Engineer: A tryptophan on a helix is the landmark of this site on the ribonuclease VapC.

The target sequence is: MTRYLLDSSALWRIMRDGSLAGAWREVAADGDIRSCYPQRAEFLTSARNLDQYEQFRVLFEEIYEDVAIPKSASHWIGRVQLRAAEKGAHRALSAVDLQICATAAHHGLVVLHDDADFVTVEGLAGELRQRNVRQGPL

The starting minibinder, 64 residues long, is: ARPGMTLSEYLYEKYRAEGLSEEDIYPIVPEIHKRKLDEHLEKARSNGPDGVDGAGEAWLARRR

Backbone model:
Amino acid sequence: MTRYLLDSSALWRIMRDGSLAGAWREVAADGDIRSCYPQRAEFLTSARNLDQYEQFRVLFEEIYEDVAIPKSASHWIGRVQLRAAEKGAHRALSAVDLQICATAAHHGLVVLHDDADFVTVEGLAGELRQRNVRQGPL
Amino acid sequence: ARPGMTLSEYLYEKYRAEGLSEEDIYPIVPEIHKRKLDEHLEKARSNGPDGVDGAGEAWLARRR
Repeated sequence: MTRYLLDSSALWRIMRDGSLAGAWREVAADGDIRSCYPQRAEFLTSARNLDQYEQFRVLFEEIYEDVAIPKSASHWIGRVQLRAAEKGAHRALSAVDLQICATAAHHGLVVLHDDADFVTVEGLAGELRQRNVRQGPL
Repeated sequence: ARPGMTLSEYLYEKYRAEGLSEEDIYPIVPEIHKRKLDEHLEKARSNGPDGVDGAGEAWLARRR
């Protein structure tokens, strides 16, 4: 059973596009789309007011189960950033993106996204799996 | 729901306390999850034009 780690870019697509919401509905309902705190904190900064903040917080609490950032994330990120820097590509890779990738790689999760930066990271770290939300579940 | 408890865990505890068997609970939990998901997405779309605010549009625009 494939399980996913959510990036905010995929969540925005799911929320705006009913066809994509439908395509991912069963996977989400089965608890197979997870989230980690850096991504949630990033997403929650986009809430315009307290009501929307609480709405998003409850969404994560009820639907997108937490996954812990591994202690080893710092070493994994350091290696990937160095590889990116050797190619002049490191400036496009945000700290949140790298934390999501390290967490997914550690737990054997597939990063669920609509952000080409995750394809870039897959090229730098072959153990990373990624899936563009537009392509539907594996 | 208590902190750290998943929706699944909460629902199983609730229905077990109400006296339902696992055979009766098992088919109910996935359907409740589907309804909760649908409700969340409906609320997100209805809180603004085309769903979410300009911050969401900025995220999406950077991906095109």

How do they fit together?

Analyst: Every structure and outcome here is a computed prediction, with no measurement behind it. The binder's third helix lies against that tryptophan, target Trp12. Its second helix runs past target Arg25, Ala29 and Ile63, while its first reaches target Glu62.

Engineer: What does H33F do in the binder's second helix?

Analyst: It is predicted to be tolerated, with no clear gain, so the starting design remains the current lead. Binder His33 rests against target Ala29 and hydrogen-bonds to its backbone. Phenylalanine gives up that bond but adds packing with target Ile63, possibly an even trade.

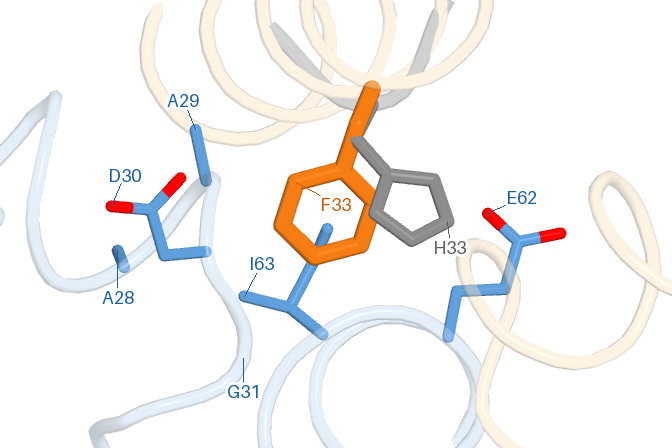
H33F near target Ala29 and Ile63, with the old side chain in gray, the new one in orange and target residues in blue. These views use one predicted model apiece and draw its polar contacts as dashes; some don't hold up in repeat predictions, and the text doesn't count them.

Engineer: And K36L, a turn further along?

Analyst: This mutant is predicted to bind more weakly. Binder Lys36 only grazes target Glu62 and Ile63, and the leucine mutant cannot be placed reliably, so the contacts do not explain the loss.

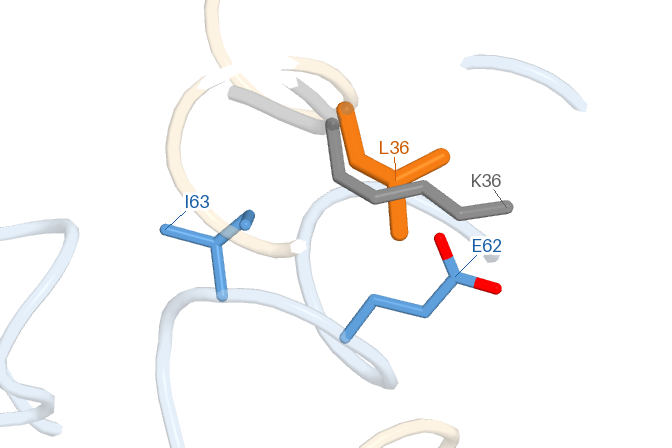
K36L beside target Glu62 and Ile63.

Engineer: What about P30K, earlier in that helix?

Analyst: It comes out far ahead in the prediction and becomes the current lead. Binder Pro30 has no consistent contact, whereas lysine forms salt bridges with target Glu26 and Asp30 and lies against Ala29 and Asp30. Binder Tyr26 also gains a hydrogen bond to target Asp30. Reaching this patch may be the benefit, as may removing a proline, which cannot donate a helical backbone hydrogen bond.

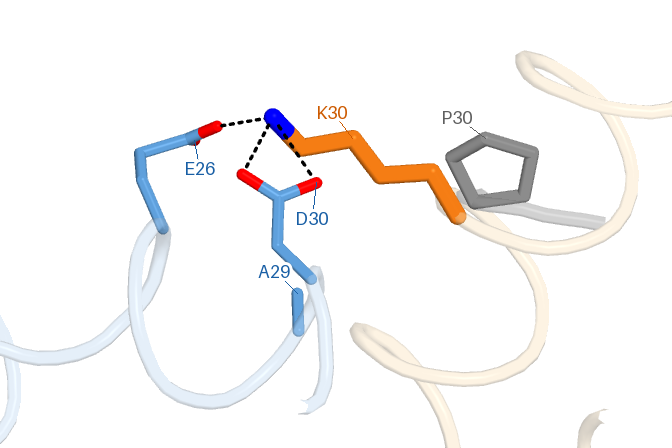
P30K with target Glu26, Ala29 and Asp30.

Engineer: With Lys30 in the binder, how does R45F fare?

Analyst: The calculation disfavors it. Binder Arg45, late in the second helix, hydrogen-bonds to the backbone of target Ile14 and Met15. Phenylalanine still touches Met15 but has no donor for those carbonyls, and packing by binder Leu41 and Ala44 recedes too. Either loss could account for the result.

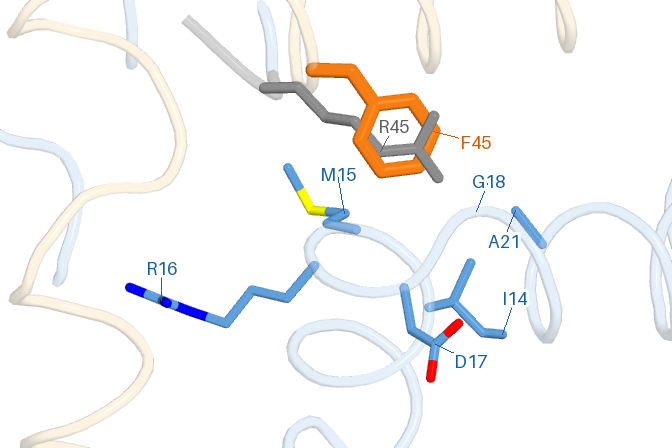
R45F near target Ile14, Met15 and Arg16.

Engineer: What happens with H40M, in the same helix?

Analyst: It is expected to hurt. Binder His40 sits against target Val58 and Leu59 and hydrogen-bonds to Glu62. Methionine extends that packing to target Ile63 but loses the bond, and binder Arg45 loses its bond to target Ile14. Extra nonpolar contact apparently does not make up for these polar interactions.

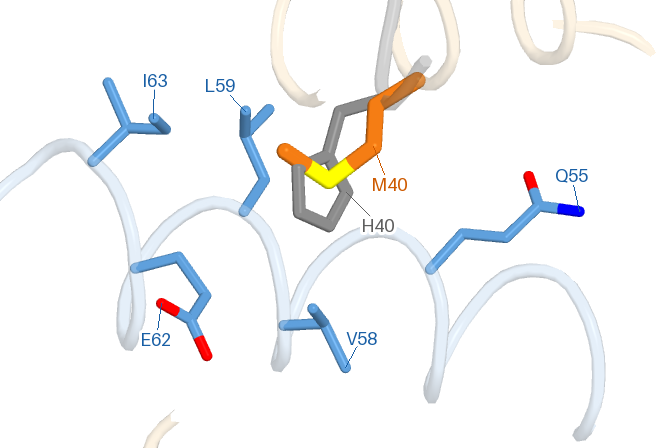
H40M among target Val58, Leu59, Glu62 and Ile63.

Engineer: And D50T, in the loop before the third helix?

Analyst: The prediction is essentially unchanged. Binder Asp50 touches target Arg48 and hydrogen-bonds to Asn49 and, through its own backbone, Gln52. Threonine holds none of these steadily, while binder Glu57 gains a salt bridge to target Arg13. The loop contacts may be dispensable, or the new bridge may offset them.

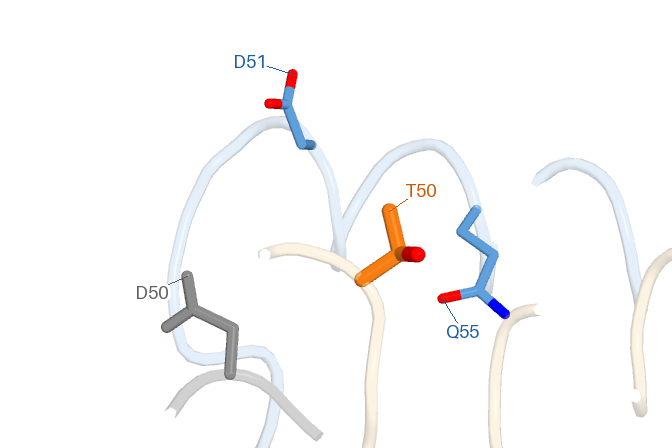
D50T near target Asp51 and Gln55, with the old binder overlaid on the new pose.

Engineer: What does G56Y do within the third helix?

Analyst: The mutant is predicted to bind more tightly, so Tyr56 joins Lys30 in the current lead. Glycine hardly reaches target Trp12 and Arg16, but the tyrosine ring lies against both. Binder Ala55 and Gly51 also gain contacts, although binder Glu57 loses its salt bridge to target Arg16. Aromatic rings pair well with indole and guanidinium groups, and this one plausibly fills space that glycine leaves empty.

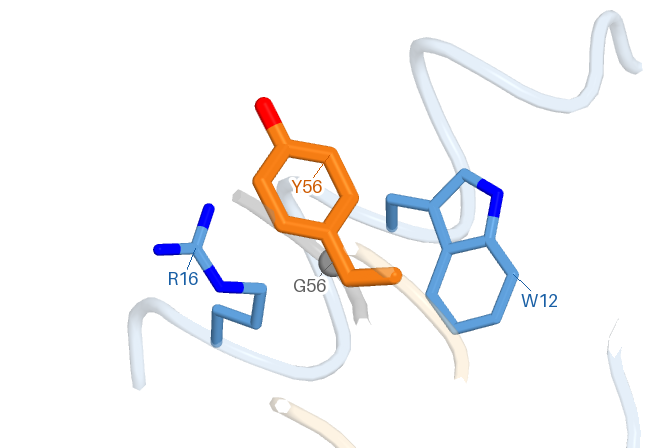
G56Y beside target Trp12 and Arg16.

Engineer: How about R63K, near the end of that helix?

Analyst: It comes out level in the prediction, and the binder keeps Arg63. Arginine's salt bridge to target Asp115 gives way to lysine's bridges to target Glu42 and Asp97. This acidic region seems to accept either positive side chain.

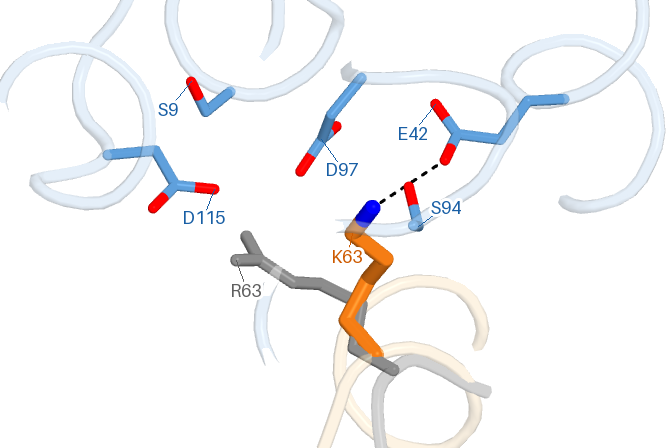
R63K among target Glu42, Asp97 and Asp115.

Engineer: And Y56F, which removes the tyrosine's hydroxyl?

Analyst: The calculation has no clear preference, so binder Tyr56 stays. Phenylalanine covers target Trp12 and Arg16 as tyrosine does, suggesting that the ring matters and the hydroxyl adds little.

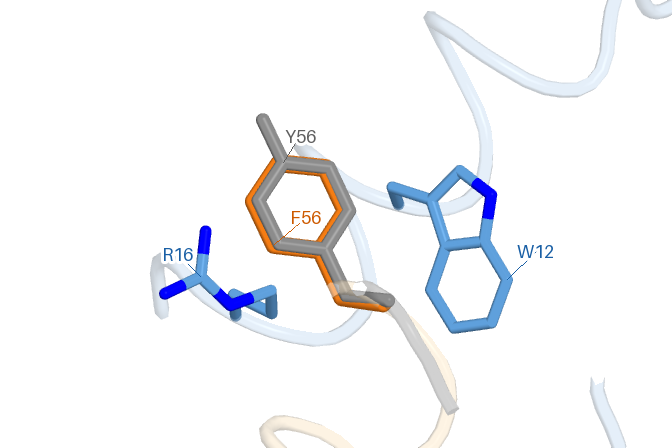
Y56F with target Trp12 and Arg16.

Engineer: Back in the second helix, what comes of L41F?

Analyst: It is predicted to be tolerated but is not carried forward. Binder Leu41 touches target Ile14, and phenylalanine also reaches target Met15, Ala21 and Leu59. There appears to be room for a ring, though the contacts do not show why the wider packing brings no advantage.

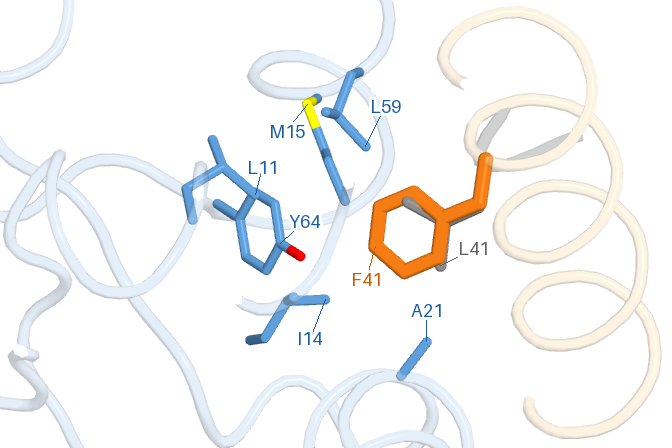
L41F among target Ile14, Met15, Ala21 and Leu59.

Engineer: What about reversing a nearby charge with K43E?

Analyst: That is expected neither to help nor to hurt. Binder Lys43 skims target Gln55, while glutamate settles against it and forms a hydrogen bond. Glutamine is uncharged, which may be why either charge is acceptable.

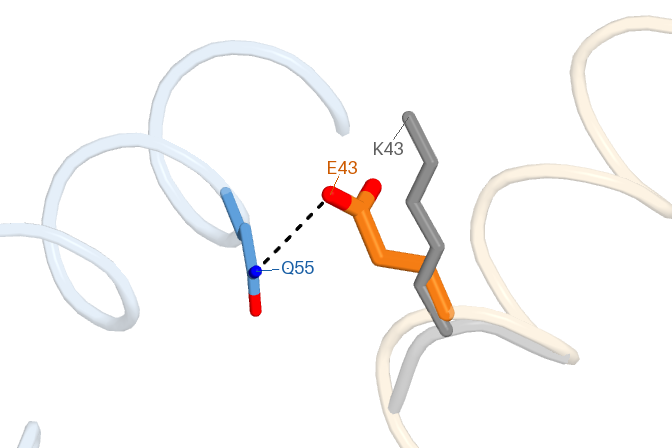
K43E beside target Gln55.

Engineer: How does K36Y compare with the current lead?

Analyst: It falls far behind in the prediction. In this lead, binder Lys36 forms a salt bridge with target Glu62. Tyrosine lies against target Glu62 and Ile63 but cannot pair charges. Binder His40 also loses its hydrogen bond to Glu62, and binder Thr6 and Leu7 lose packing. Despite some new contacts elsewhere, disruption around target Glu62 is the likely cost, which would fit the leucine result too.

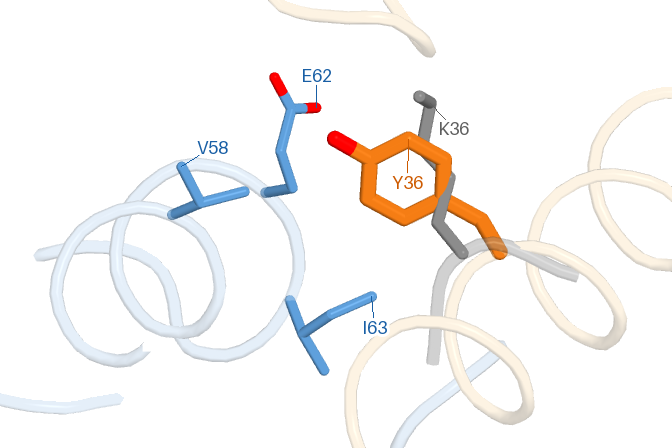
K36Y near target Val58, Glu62 and Ile63.

Engineer: And K30L?

Analyst: Predicted binding is about the same, so the binder retains Lys30. Leucine loses the salt bridges to target Glu26 and Asp30 yet still rests on Ala29 and Asp30. This suggests that the large gain from P30K owes more to packing, or to replacing proline, than to charge.

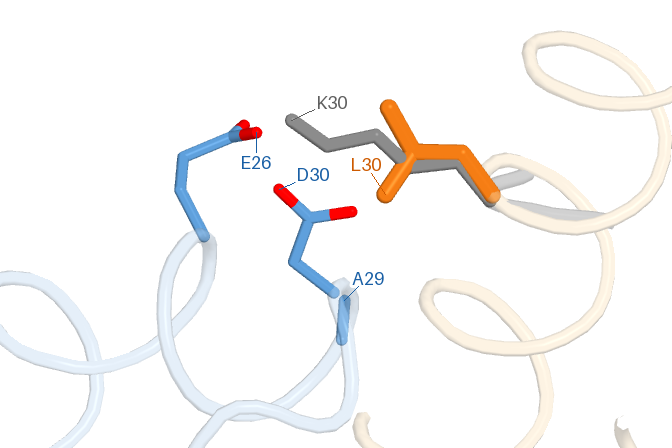
K30L with target Glu26, Ala29 and Asp30.

Engineer: What does S8R do in the first helix?

Analyst: It is predicted to be advantageous, and the current lead now carries Arg8, Lys30 and Tyr56. Serine scarcely meets target Glu65. Arginine forms a salt bridge with it, lies along target Asp30 and hydrogen-bonds to the backbone of target Ala29, while binder His33 loses its own bond there. Arginine's length and charged, hydrogen-donating tip probably let it link these separate stretches of the target.

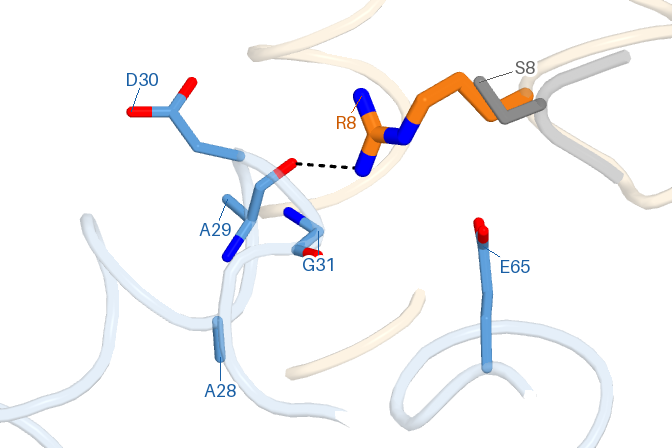
S8R near target Ala29, Asp30 and Glu65.

Engineer: How about A58L in the third helix?

Analyst: It makes little difference to the prediction. Binder Ala58 only brushes target Ser46 and Arg48, and leucine makes fuller contact with Arg48. Nearby, binder Val52 trades target Trp12 for target Phe56, and binder Trp59 loses touch with target Glu42, so gains and losses may cancel.

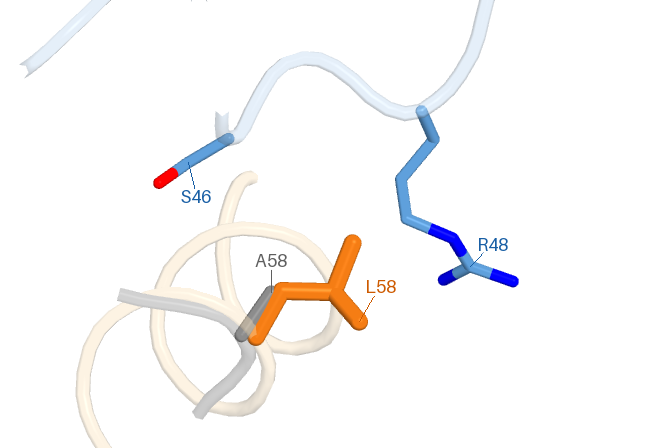
A58L beside target Ser46 and Arg48.

Engineer: And D38N, in the second helix?

Analyst: The calculation treats it as neutral. Binder Asp38 forms a salt bridge with target Arg25, which asparagine hardly contacts. That bridge seems to contribute little, perhaps because water competes well for both charges.

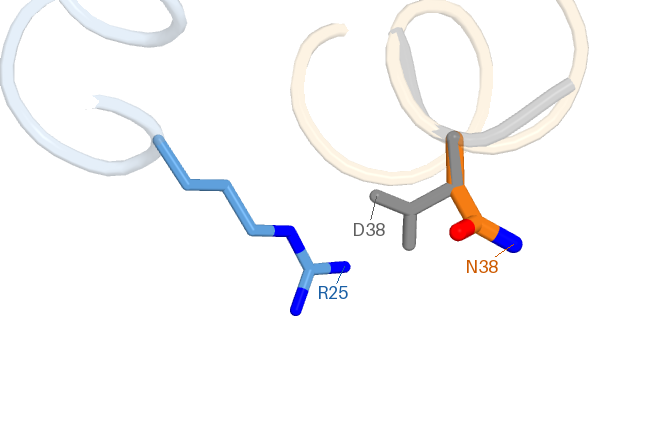
D38N beside target Arg25.

Engineer: What is the effect of L7F in the first helix?

Analyst: The mutant is predicted to bind about as tightly as the current lead, which stays unchanged. Leucine and phenylalanine both lean on target Glu62, and the larger side chain appears to do much the same job.

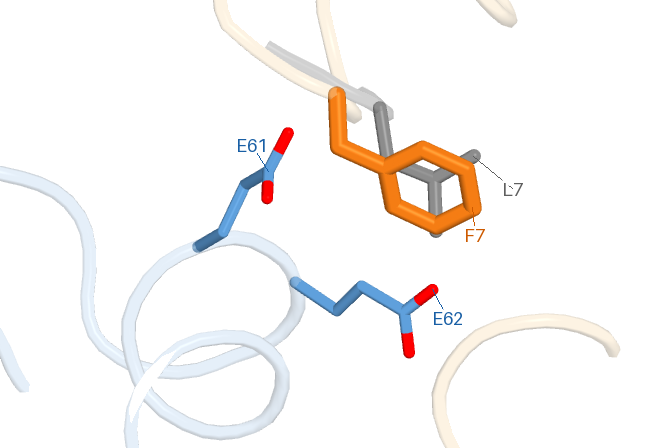
L7F near target Glu61 and Glu62.

Engineer: What about R8Y, next door?

Analyst: It is predicted to be severely damaging. Tyrosine only grazes target Asp30, losing arginine's salt bridge to target Glu65 and its bond to the Ala29 backbone. Binder His33 regains that backbone bond, which apparently falls well short of compensating.

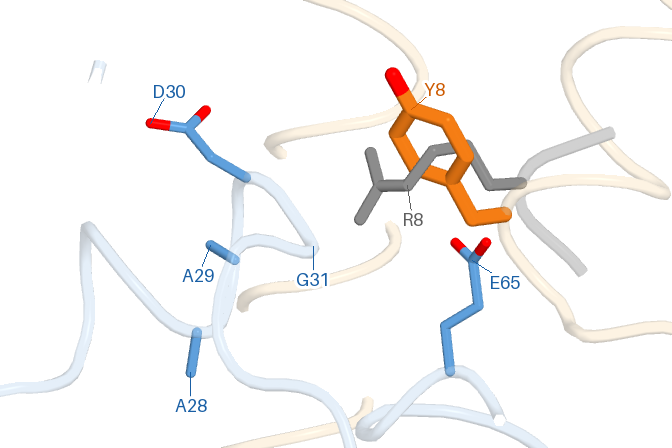
R8Y with target Ala29, Asp30 and Glu65.

Engineer: And R8F?

Analyst: The calculation strongly disfavors it as well. Phenylalanine makes only glancing contact with target Ala29, and binder Tyr26 and Lys30 lose packing against target Asp30 and Glu26, respectively. With or without a hydroxyl, a bulky, uncharged ring seems poorly matched to this acidic spot.

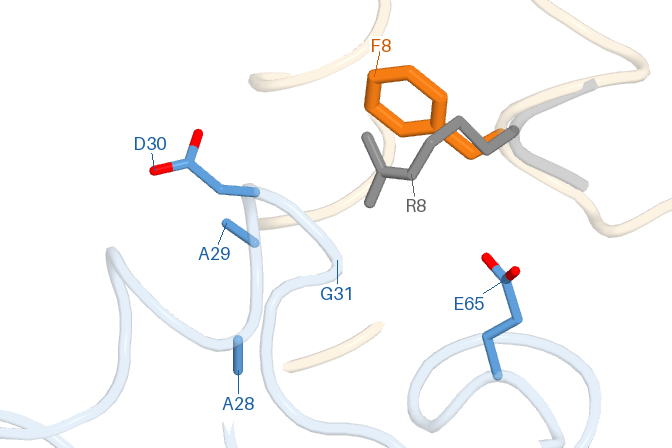
R8F near target Ala29, Asp30 and Glu65.

Engineer: Which design ranks best overall?

Analyst: The one combining S8R, P30K and G56Y. It comes out far ahead of the start in the prediction, and its interface is modelled with confidence.

Its sequence is: ARPGMTLREYLYEKYRAEGLSEEDIYPIVKEIHKRKLDEHLEKARSNGPDGVDGAYEAWLARRR

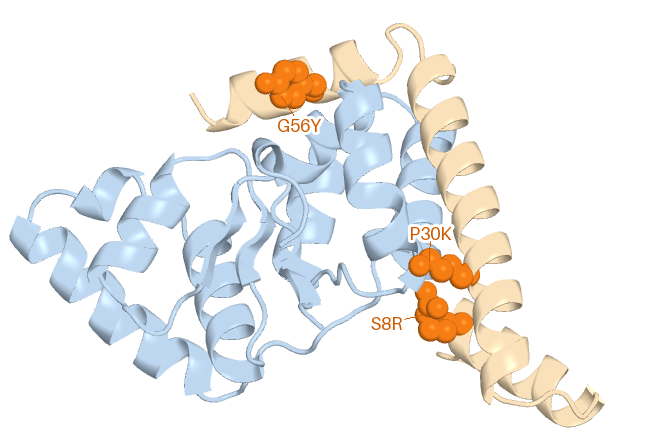
The whole final complex, with the target in pale blue, the binder in pale orange and the side chains from S8R, P30K and G56Y as orange spheres.

Engineer: So what does this target want from a binder?

Analyst: The predictions favor arginine at binder position 8, reaching target Glu65 and the Ala29 backbone. At binder position 30 they favor a helix-friendly side chain that covers target Ala29 and Asp30, with lysine and leucine doing similarly well. At binder position 56 they favor an aromatic ring, tyrosine or phenylalanine, against target Trp12 and Arg16. They also favor keeping binder Lys36 and His40 beside target Glu62, and keeping binder Arg45, although its bonds to the target backbone are not evident in the final model.

The choices they disfavor in the binder are proline at 30, glycine at 56, tyrosine or phenylalanine at 8, leucine or tyrosine at 36, methionine at 40 and phenylalanine at 45. Binder positions 7, 33, 38, 41, 43, 50, 58 and 63 each tolerate the one substitution tried, without clear benefit. Added bulk is thus expected to help beside the target's tryptophan, but to hurt where it displaces the polar partners of target Glu62 and Glu65.